# A nanobody against a cytochrome c5 family protein

The surface this nanobody covers is part helix and part loop, with hydrophobic side chains lying beside exposed backbone groups. It belongs to a cytochrome c5 family protein from Pseudomonadota. Every structure and binding outcome here is a prediction, with no experiment behind it.

Target: MMRRLLLVPAVLLLAACQSEPPPAKPLTPEQSAALKPAGVRLAGLYEQACKSCHTVPDTGAPLTGDRTQWDARWAKGEAALLESTIRGLNGMPAGGQCFACSPDDYTALIRFMAGRD

Starting nanobody: EVQLVESGGGLVQAGGSLRLSCAASGFTSDEYIIYWYRQAPGKEREWVAAINSAGYTLYADSVKGRFTISRDNSKNTVYLQMNSLKPEDTAVYYCNVLVKIGPYGAEEYWGQGTQVTVSS

Computed backbone of the complex, before any changes:
């Protein structure tokens, strides 16, 4: 009596390891300074509160759009970045000195500077 | 000169409520952020809530849904309504203001603090 072997086709699940984003490239201060967020309101808030520190080297602030500087900070999570922005962090003044930012404005500005918008 | 005076602290049972007040005077600018901070014995000072001159409010995760910051512009007073209080909320509560003094500058002022004690 021969036992029937049912061959179940093995579905190969291909891991998407090669879907990793390209390595981040550093920006020059000039390249960073050329970036601005979309919209008149957000661009105005960015210019007034953020740009003077986040587009100049050697301030300790990560350059806007430079993911080589932002990725480690981004890994802490958006909620942690927002809280650090509001209470201040080292050389960054409390609230980034944005006296008119909403929580949504802060979130959008952080995403823009971190290259995540 | 800018002065901040906190009031409304006291002893309250767990689950109770208190409202803190911060009376502010002497502002030279209408651009500012007002903070509540707290410091428990043996702990570092921690941020609680903020309200800016445009009226936007922000909260630390530990107090979201229980505490509400608000402002009465006619009285130059900021309030912290604290509901569902826990023993862990026991601390000295400080009012703090950051006032814009130029295109790139701000000045920081602190109140004296008010004690909040939540008994279990």
């Amino acid at each position: 009596m021969m036992r029937r072997l049912l061959l179940v086709p093995a579905v190969l699940l291909l891991a998407a390891c090669q879907s990793e984003p390209p390595p981040a490239k550093p920006l020059t201060p000039e390249q960073s300074a050329a970036l601005k967020p979309a919209g008149v309101r957000l661009a105005g808030l960015y210019e007034q509160a953020c740009k003077s520190c986040h587009t100049v080297p050697d301030t300790g602030a990560p350059l806007t759009g430079d993911r080589t500087q932002w990725d480690a900070r981004w890994a802490k999570g958006e909620a942690a970045l927002l809280e650090s922005t509001i209470r201040g962090l080292n050389g960054m003044p409390a609230g980034g000195q944005c006296f008119a930012c909403s929580p949504d404005d802060y979130t959008a500005l952080i995403r823009f500077m971190a290259g995540r918008d | 000169e800018v002065q901040l005076v906190e009031s409304g602290g006291g002893l309250v049972q767990a689950g109770g409520s208190l409202r803190l007040s911060c009376a502010a005077s002497g502002f030279t600018s209408d651009e500012y952020i007002i903070y509540w901070y707290r410091q428990a014995p043996g702990k570092e000072r921690e941020w609680v809530a903020a309200i800016n001159s445009a009226g936007y409010t922000l909260y630390a995760d530990s107090v979201k849904g229980r505490f509400t910051i608000s402002r009465d512009n006619s009285k130059n007073t900021v309030y912290l309504q604290m509901n569902s209080l826990k023993p862990e909320d026991t601390a000295v509560y400080y009012c703090n203001v950051l006032v814009k003094i130029g295109p790139y500058g701000a000045e920081e002022y602190w109140g004296q603090g008010t004690q909040v004690t939540v008994s279990s």

Numbering runs sequentially along each chain and follows no antibody scheme. Each design makes its swaps in the working design, the best so far, and is compared with it.

1. With Y32R/Y35D/Y56W, affinity will probably drop sharply. No reliable bound structure emerges. In the starting binder, Tyr32 grazes target Phe99, Tyr35 packs against target Ile86 and Ala94 and hydrogen-bonds to the Ile86 backbone, and Tyr56 lies along target Ala100 to Pro103. A short, charged aspartate seems ill suited to replace Tyr35, but the swaps cannot be judged separately.

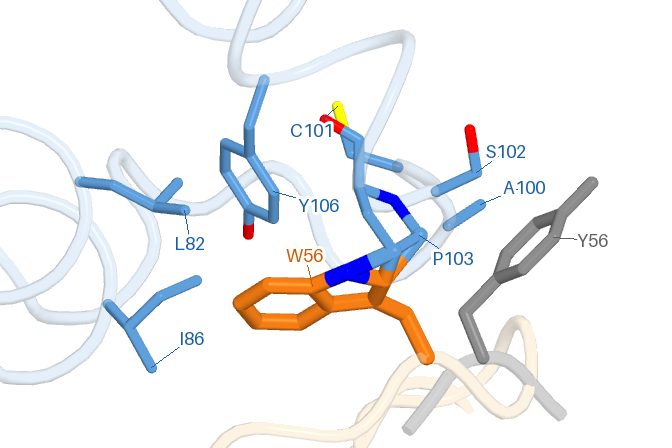
Y56W near target Ile86, Ala100 to Pro103 and Tyr106, with the old side chain gray, the new one orange and target residues blue. Only one of the repeated predictions is pictured each time, with dashes for its possible hydrogen bonds; only those that persist from model to model count as bonds in the text.

2. Y32F/I33A/G105Y likely makes a poorer binder than the working design. Its placement on the target is uncertain. In CDR1, Ile33 rests against target Phe99, which Tyr32 only brushes, while Gly105 in CDR3 skims target Gln97. Shrinking Ile33 may remove useful hydrophobic contact, though the other swaps could contribute.

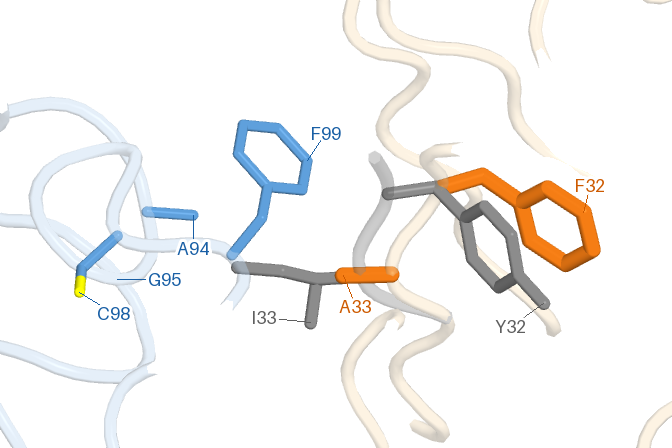
I33A and Y32F with target Ala94, Gly95, Cys98 and Phe99.

3. For the S53I variant, predicted affinity falls steeply. Ser53 in CDR2 hydrogen-bonds to the backbone of target Phe99, and with isoleucine there the complex cannot be modelled with confidence. A larger, branched side chain with no hydroxyl may fit badly so close to the target's backbone.

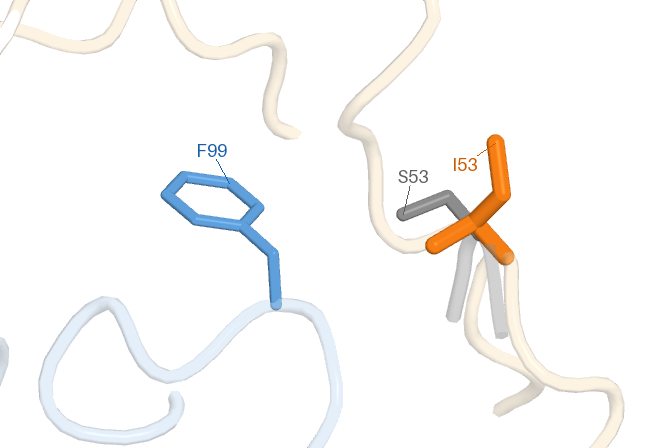
S53I beside target Phe99.

4. With Y104W, the nanobody is expected to bind about as tightly as before. Tyr104 in CDR3 only brushes target Ser52 and Gln97, and tryptophan finds no lasting contact. The position seems too peripheral for ring size to matter, and the swap is not kept.

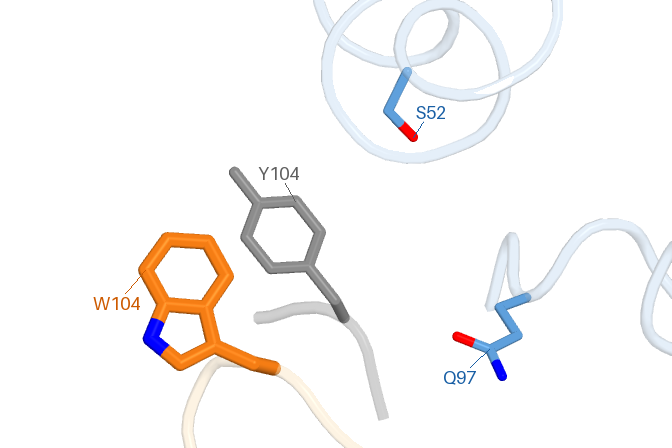
Y104W with target Ser52 and Gln97.

5. Given L58I, affinity will probably stay put. Leucine and isoleucine at this CDR2 position both pack against target Ile86, Pro103 and Tyr106. Moving the branch point preserves size and hydrophobicity, which apparently satisfies this patch equally well. Leu58 stays.

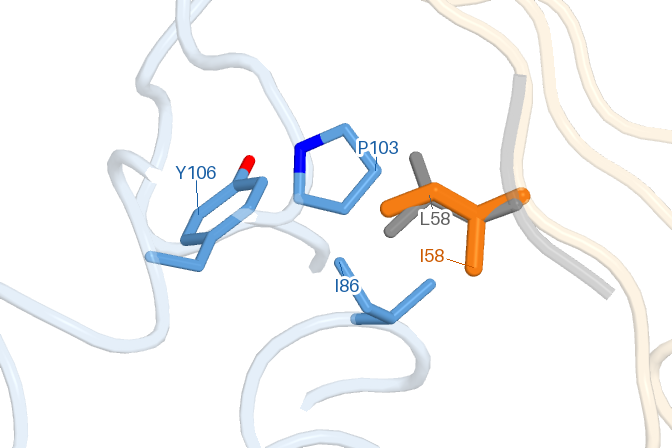
L58I with target Ile86, Pro103 and Tyr106.

6. L98M yields a binder likely on par with the working design. Leu98 in CDR3 sits against target Ala94 and Phe99, whereas the flexible methionine only grazes them. Loosening this packing seems to cost little, but the swap offers no gain and is dropped.

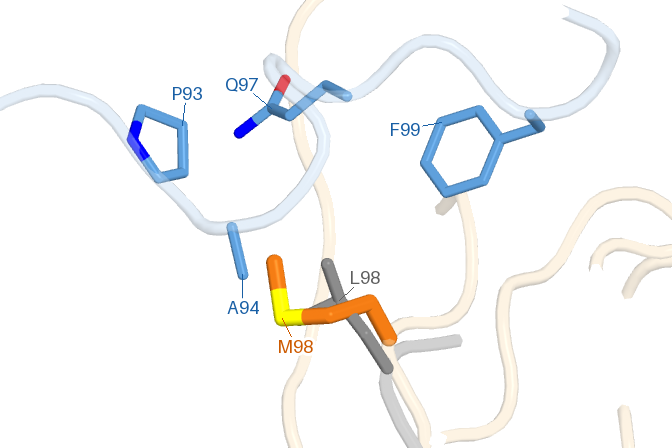
L98M with target Pro93, Ala94, Gln97 and Phe99.

7. For N52L, computed affinity is far lower. Asn52 in CDR2 packs against target Phe99 and hydrogen-bonds to the backbone of target Cys101, while the leucine variant has no dependable docking position. Leucine is similar in size but has no side-chain donor, so it may leave a backbone group covered and unpaired.

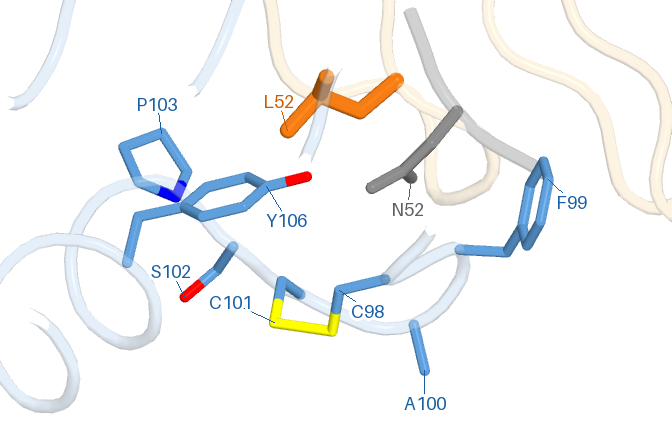
N52L with target Cys98 to Pro103 and Tyr106.

8. With N52P, the nanobody is expected to bind much less tightly. Again no trustworthy complex appears. Proline cannot donate a hydrogen bond to target Cys101 either, and its ring may also distort CDR2.

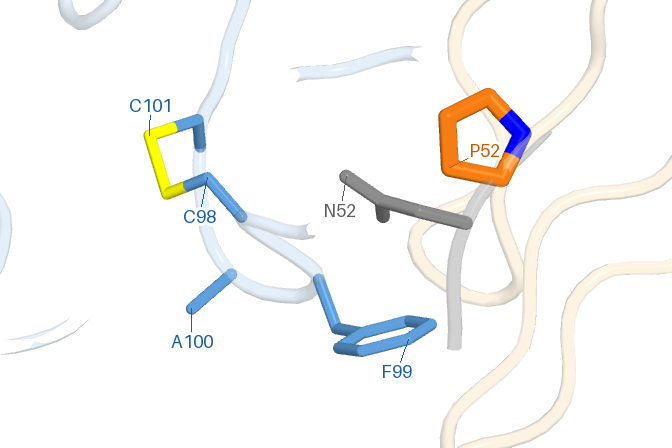
N52P with target Cys98 to Cys101.

9. Under Y35M/N52D/T57S, affinity will probably decrease greatly. The model cannot settle on a bound arrangement. Methionine lacks the hydroxyl that Tyr35 can offer the target's Ile86 backbone, and aspartate trades the Asn52 amide for a negative charge near target Cys101. Thr57 only skims target Pro103, so the first two swaps are the likelier causes, though neither is isolated.

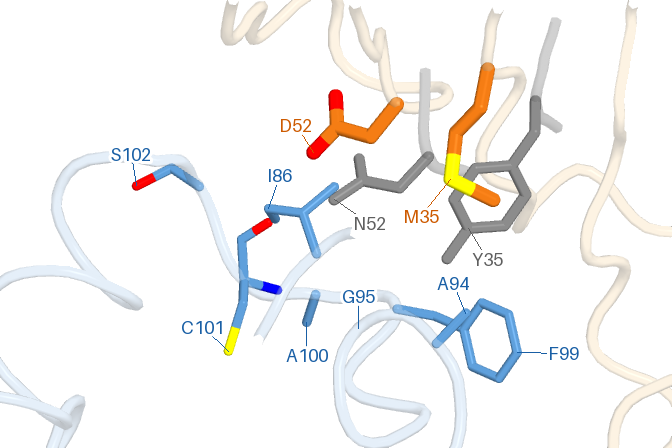
N52D and Y35M with target Ile86, Ala94, Gly95 and Phe99 to Ser102.

10. S53W/L98W/K100M likely gives a much poorer binder. No convincing interface is found. Binder Ser53, Leu98 and Lys100 all meet target Phe99, the first through its backbone. Two added tryptophans could crowd that residue, but the lysine's charge disappears at the same time.

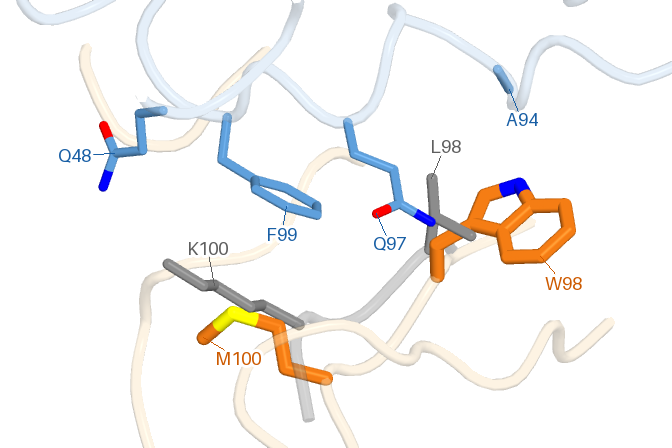
L98W and K100M laid onto the earlier design's pose, with target Gln48, Ala94, Gln97 and Phe99.

11. For K100M alone, predicted affinity falls a long way. The binding position is again unresolved, so the previous result needs no tryptophans to explain it. Lys100 packs against target Phe99, which methionine should also manage, and the contacts leave the loss unexplained. One possibility is that lysine's positive charge interacts favorably with the aromatic ring.

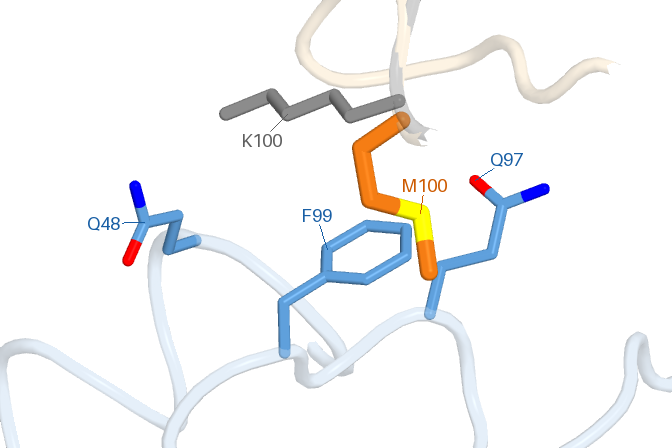
K100M laid onto the earlier design's pose, with target Gln48, Gln97 and Phe99.

12. With Y32V/Y35E/Y56G, the nanobody is expected to bind far less tightly. It has no well-defined place on the target. Glycine removes the ring that covers target Ala100 to Pro103, glutamate brings charge beside target Ile86, and valine replaces a residue that hardly meets target Phe99. All three designs that replace Tyr35 fare badly, but each carries other swaps.

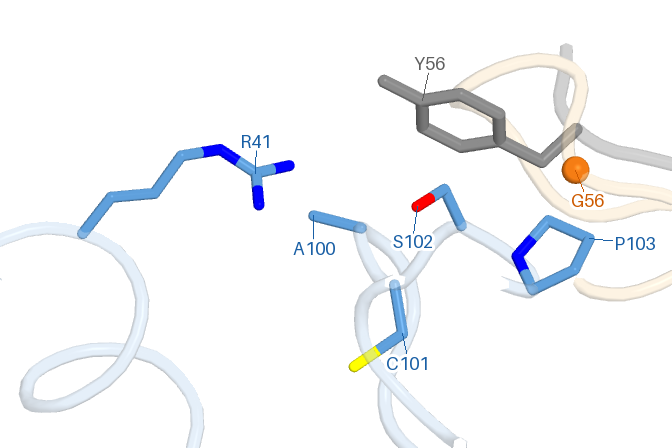
Y56G with target Arg41 and Ala100 to Pro103.

13. With I33F/N52W/T57S, affinity will probably increase. This becomes the working design. Phe33 keeps the contact with target Phe99 and adds Gly95 and Cys98. Trp52 leaves Phe99 for target Ile86, Pro103 and Tyr106, yet retains the hydrogen bond to the Cys101 backbone. Like asparagine, and unlike leucine, proline or aspartate, tryptophan has a side-chain NH donor, which may explain why it fits. Ser57 makes no persistent contact.

Nearby, binder Leu58 gains target Leu82, Trp47 loses Ile86, and Tyr56 loses Ala100. Ser53 gives up its hydrogen bond, so that bond is dispensable here. The new rings plausibly drive the gain, although no swap is tested alone.

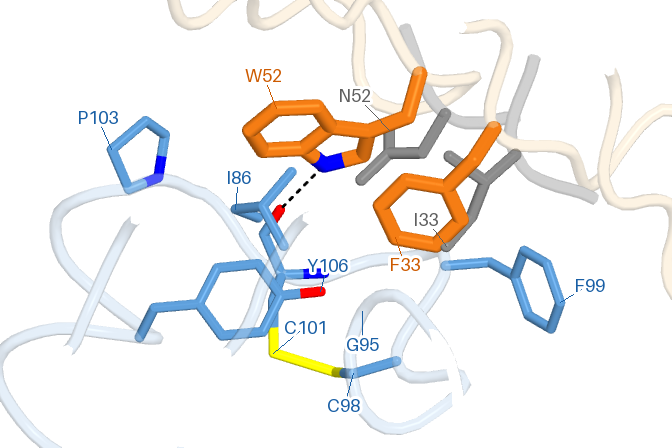
N52W and I33F with target Ile86, Gly95, Cys98, Phe99, Cys101, Pro103 and Tyr106.

14. L58F likely makes a better binder than the working design. It is carried forward. Leu58 was by now touching target Leu82 and Ile86, whereas phenylalanine spans Ile86, Ser102, Pro103 and Tyr106. A broad ring seems to fill this patch better than a branched chain. The neighbors adjust: binder Phe33 gains target Gln97, Trp47 regains Ile86, and Trp52 trades Pro103 for Gly95, while Ala54 and Leu98 lose target Ala100 and Ala94, respectively.

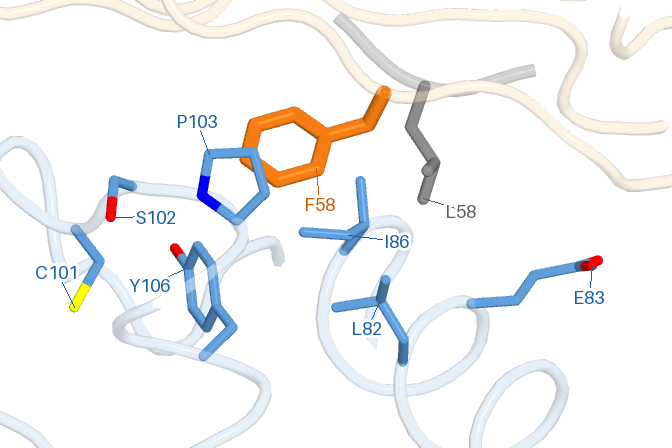
L58F with target Leu82, Glu83, Ile86, Cys101 to Pro103 and Tyr106.

15. For the A50T variant, modelled affinity drops heavily. Both residues only graze target Ile86, so the explanation seems to lie with their neighbors. Binder Trp52 loses hydrogen bonds to target Tyr106 and the Cys101 backbone, and Phe58 comes off Tyr106, although Leu98 gains contact with target Phe99. Threonine's extra bulk probably nudges the two rings out of position.

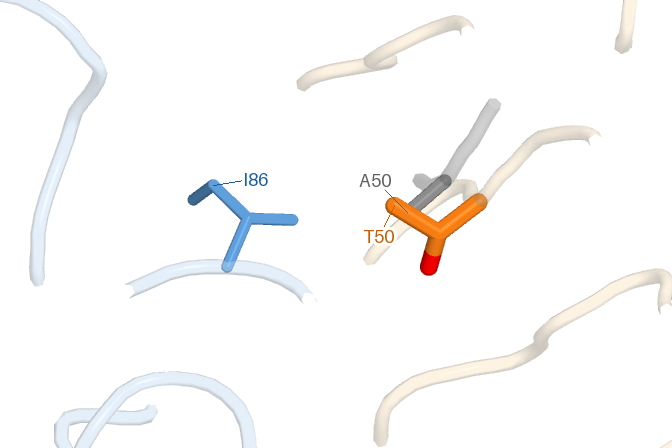
A50T beside target Ile86.

16. With F58N, the nanobody is expected to bind much more weakly. Asparagine keeps target Ile86 but loses Ser102, Pro103 and Tyr106, suggesting that a small polar amide cannot cover this largely hydrophobic patch. The neighbors partly revert: binder Phe33, Trp47 and Trp52 lose target Gln97, Ile86 and Gly95, respectively, while Trp52 regains Pro103 and Leu98 regains Ala94.

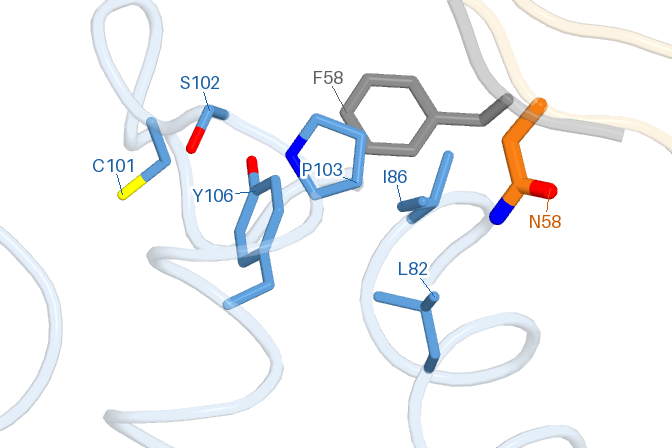
F58N with target Leu82, Ile86, Cys101 to Pro103 and Tyr106.

17. Given A106V, affinity will probably rise. The swap is kept. Binder Ala106 in CDR3 brushes target Gln97, and valine brushes Phe99 as well. A little more hydrophobic surface at the rim may help, but such light contacts do not fully explain the gain.

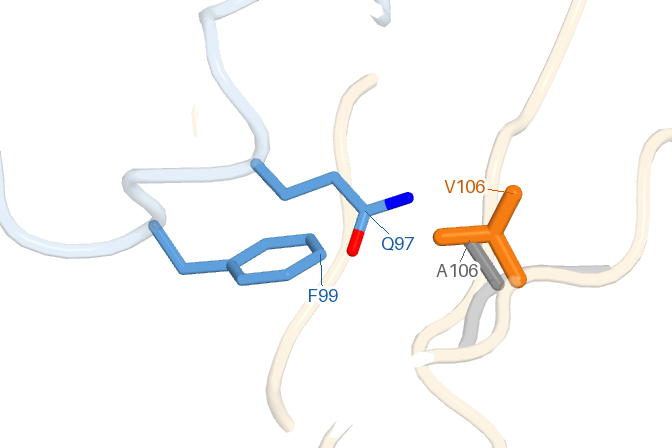
A106V with target Gln97 and Phe99.

Design 17 is the best overall, carrying I33F/N52W/T57S/L58F/A106V. Its interface is modelled with confidence, and it is predicted to bind far better than the starting nanobody.

Final nanobody: EVQLVESGGGLVQAGGSLRLSCAASGFTSDEYFIYWYRQAPGKEREWVAAIWSAGYSFYADSVKGRFTISRDNSKNTVYLQMNSLKPEDTAVYYCNVLVKIGPYGVEEYWGQGTQVTVSS

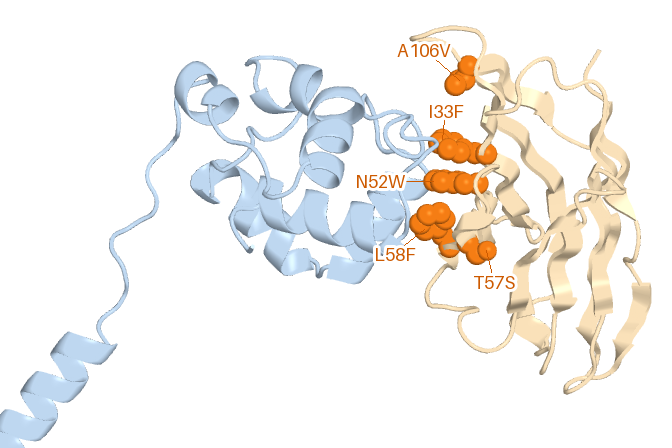
The final complex, with the target pale blue, the binder pale orange and side chains that differ from the start as orange spheres.

Against this target, the predictions favor aromatic cover of two neighboring patches. On the patch formed by target Ile86, Pro103 and Tyr106, they favor phenylalanine at binder position 58 over leucine, and asparagine fares badly. Beside it, position 52 appears to need a hydrogen-bond donor for the target's Cys101 backbone, with tryptophan adding packing and a bond to Tyr106. Binder Tyr35 bonds to the target's Ile86 backbone, framework Trp47 covers target Glu83, Ile86 and Arg87, and Tyr56 lies along target Cys101 to Pro103, though none is tested alone.

Around the other patch, target Phe99, the favored binder has Glu31, Phe33 and Lys100 in contact and Val106 at the rim. The predictions argue against extra bulk at binder positions 50 and 53, side chains without a donor at 52, and methionine in place of Lys100. Conservative swaps at 98 and 104 are expected to change little.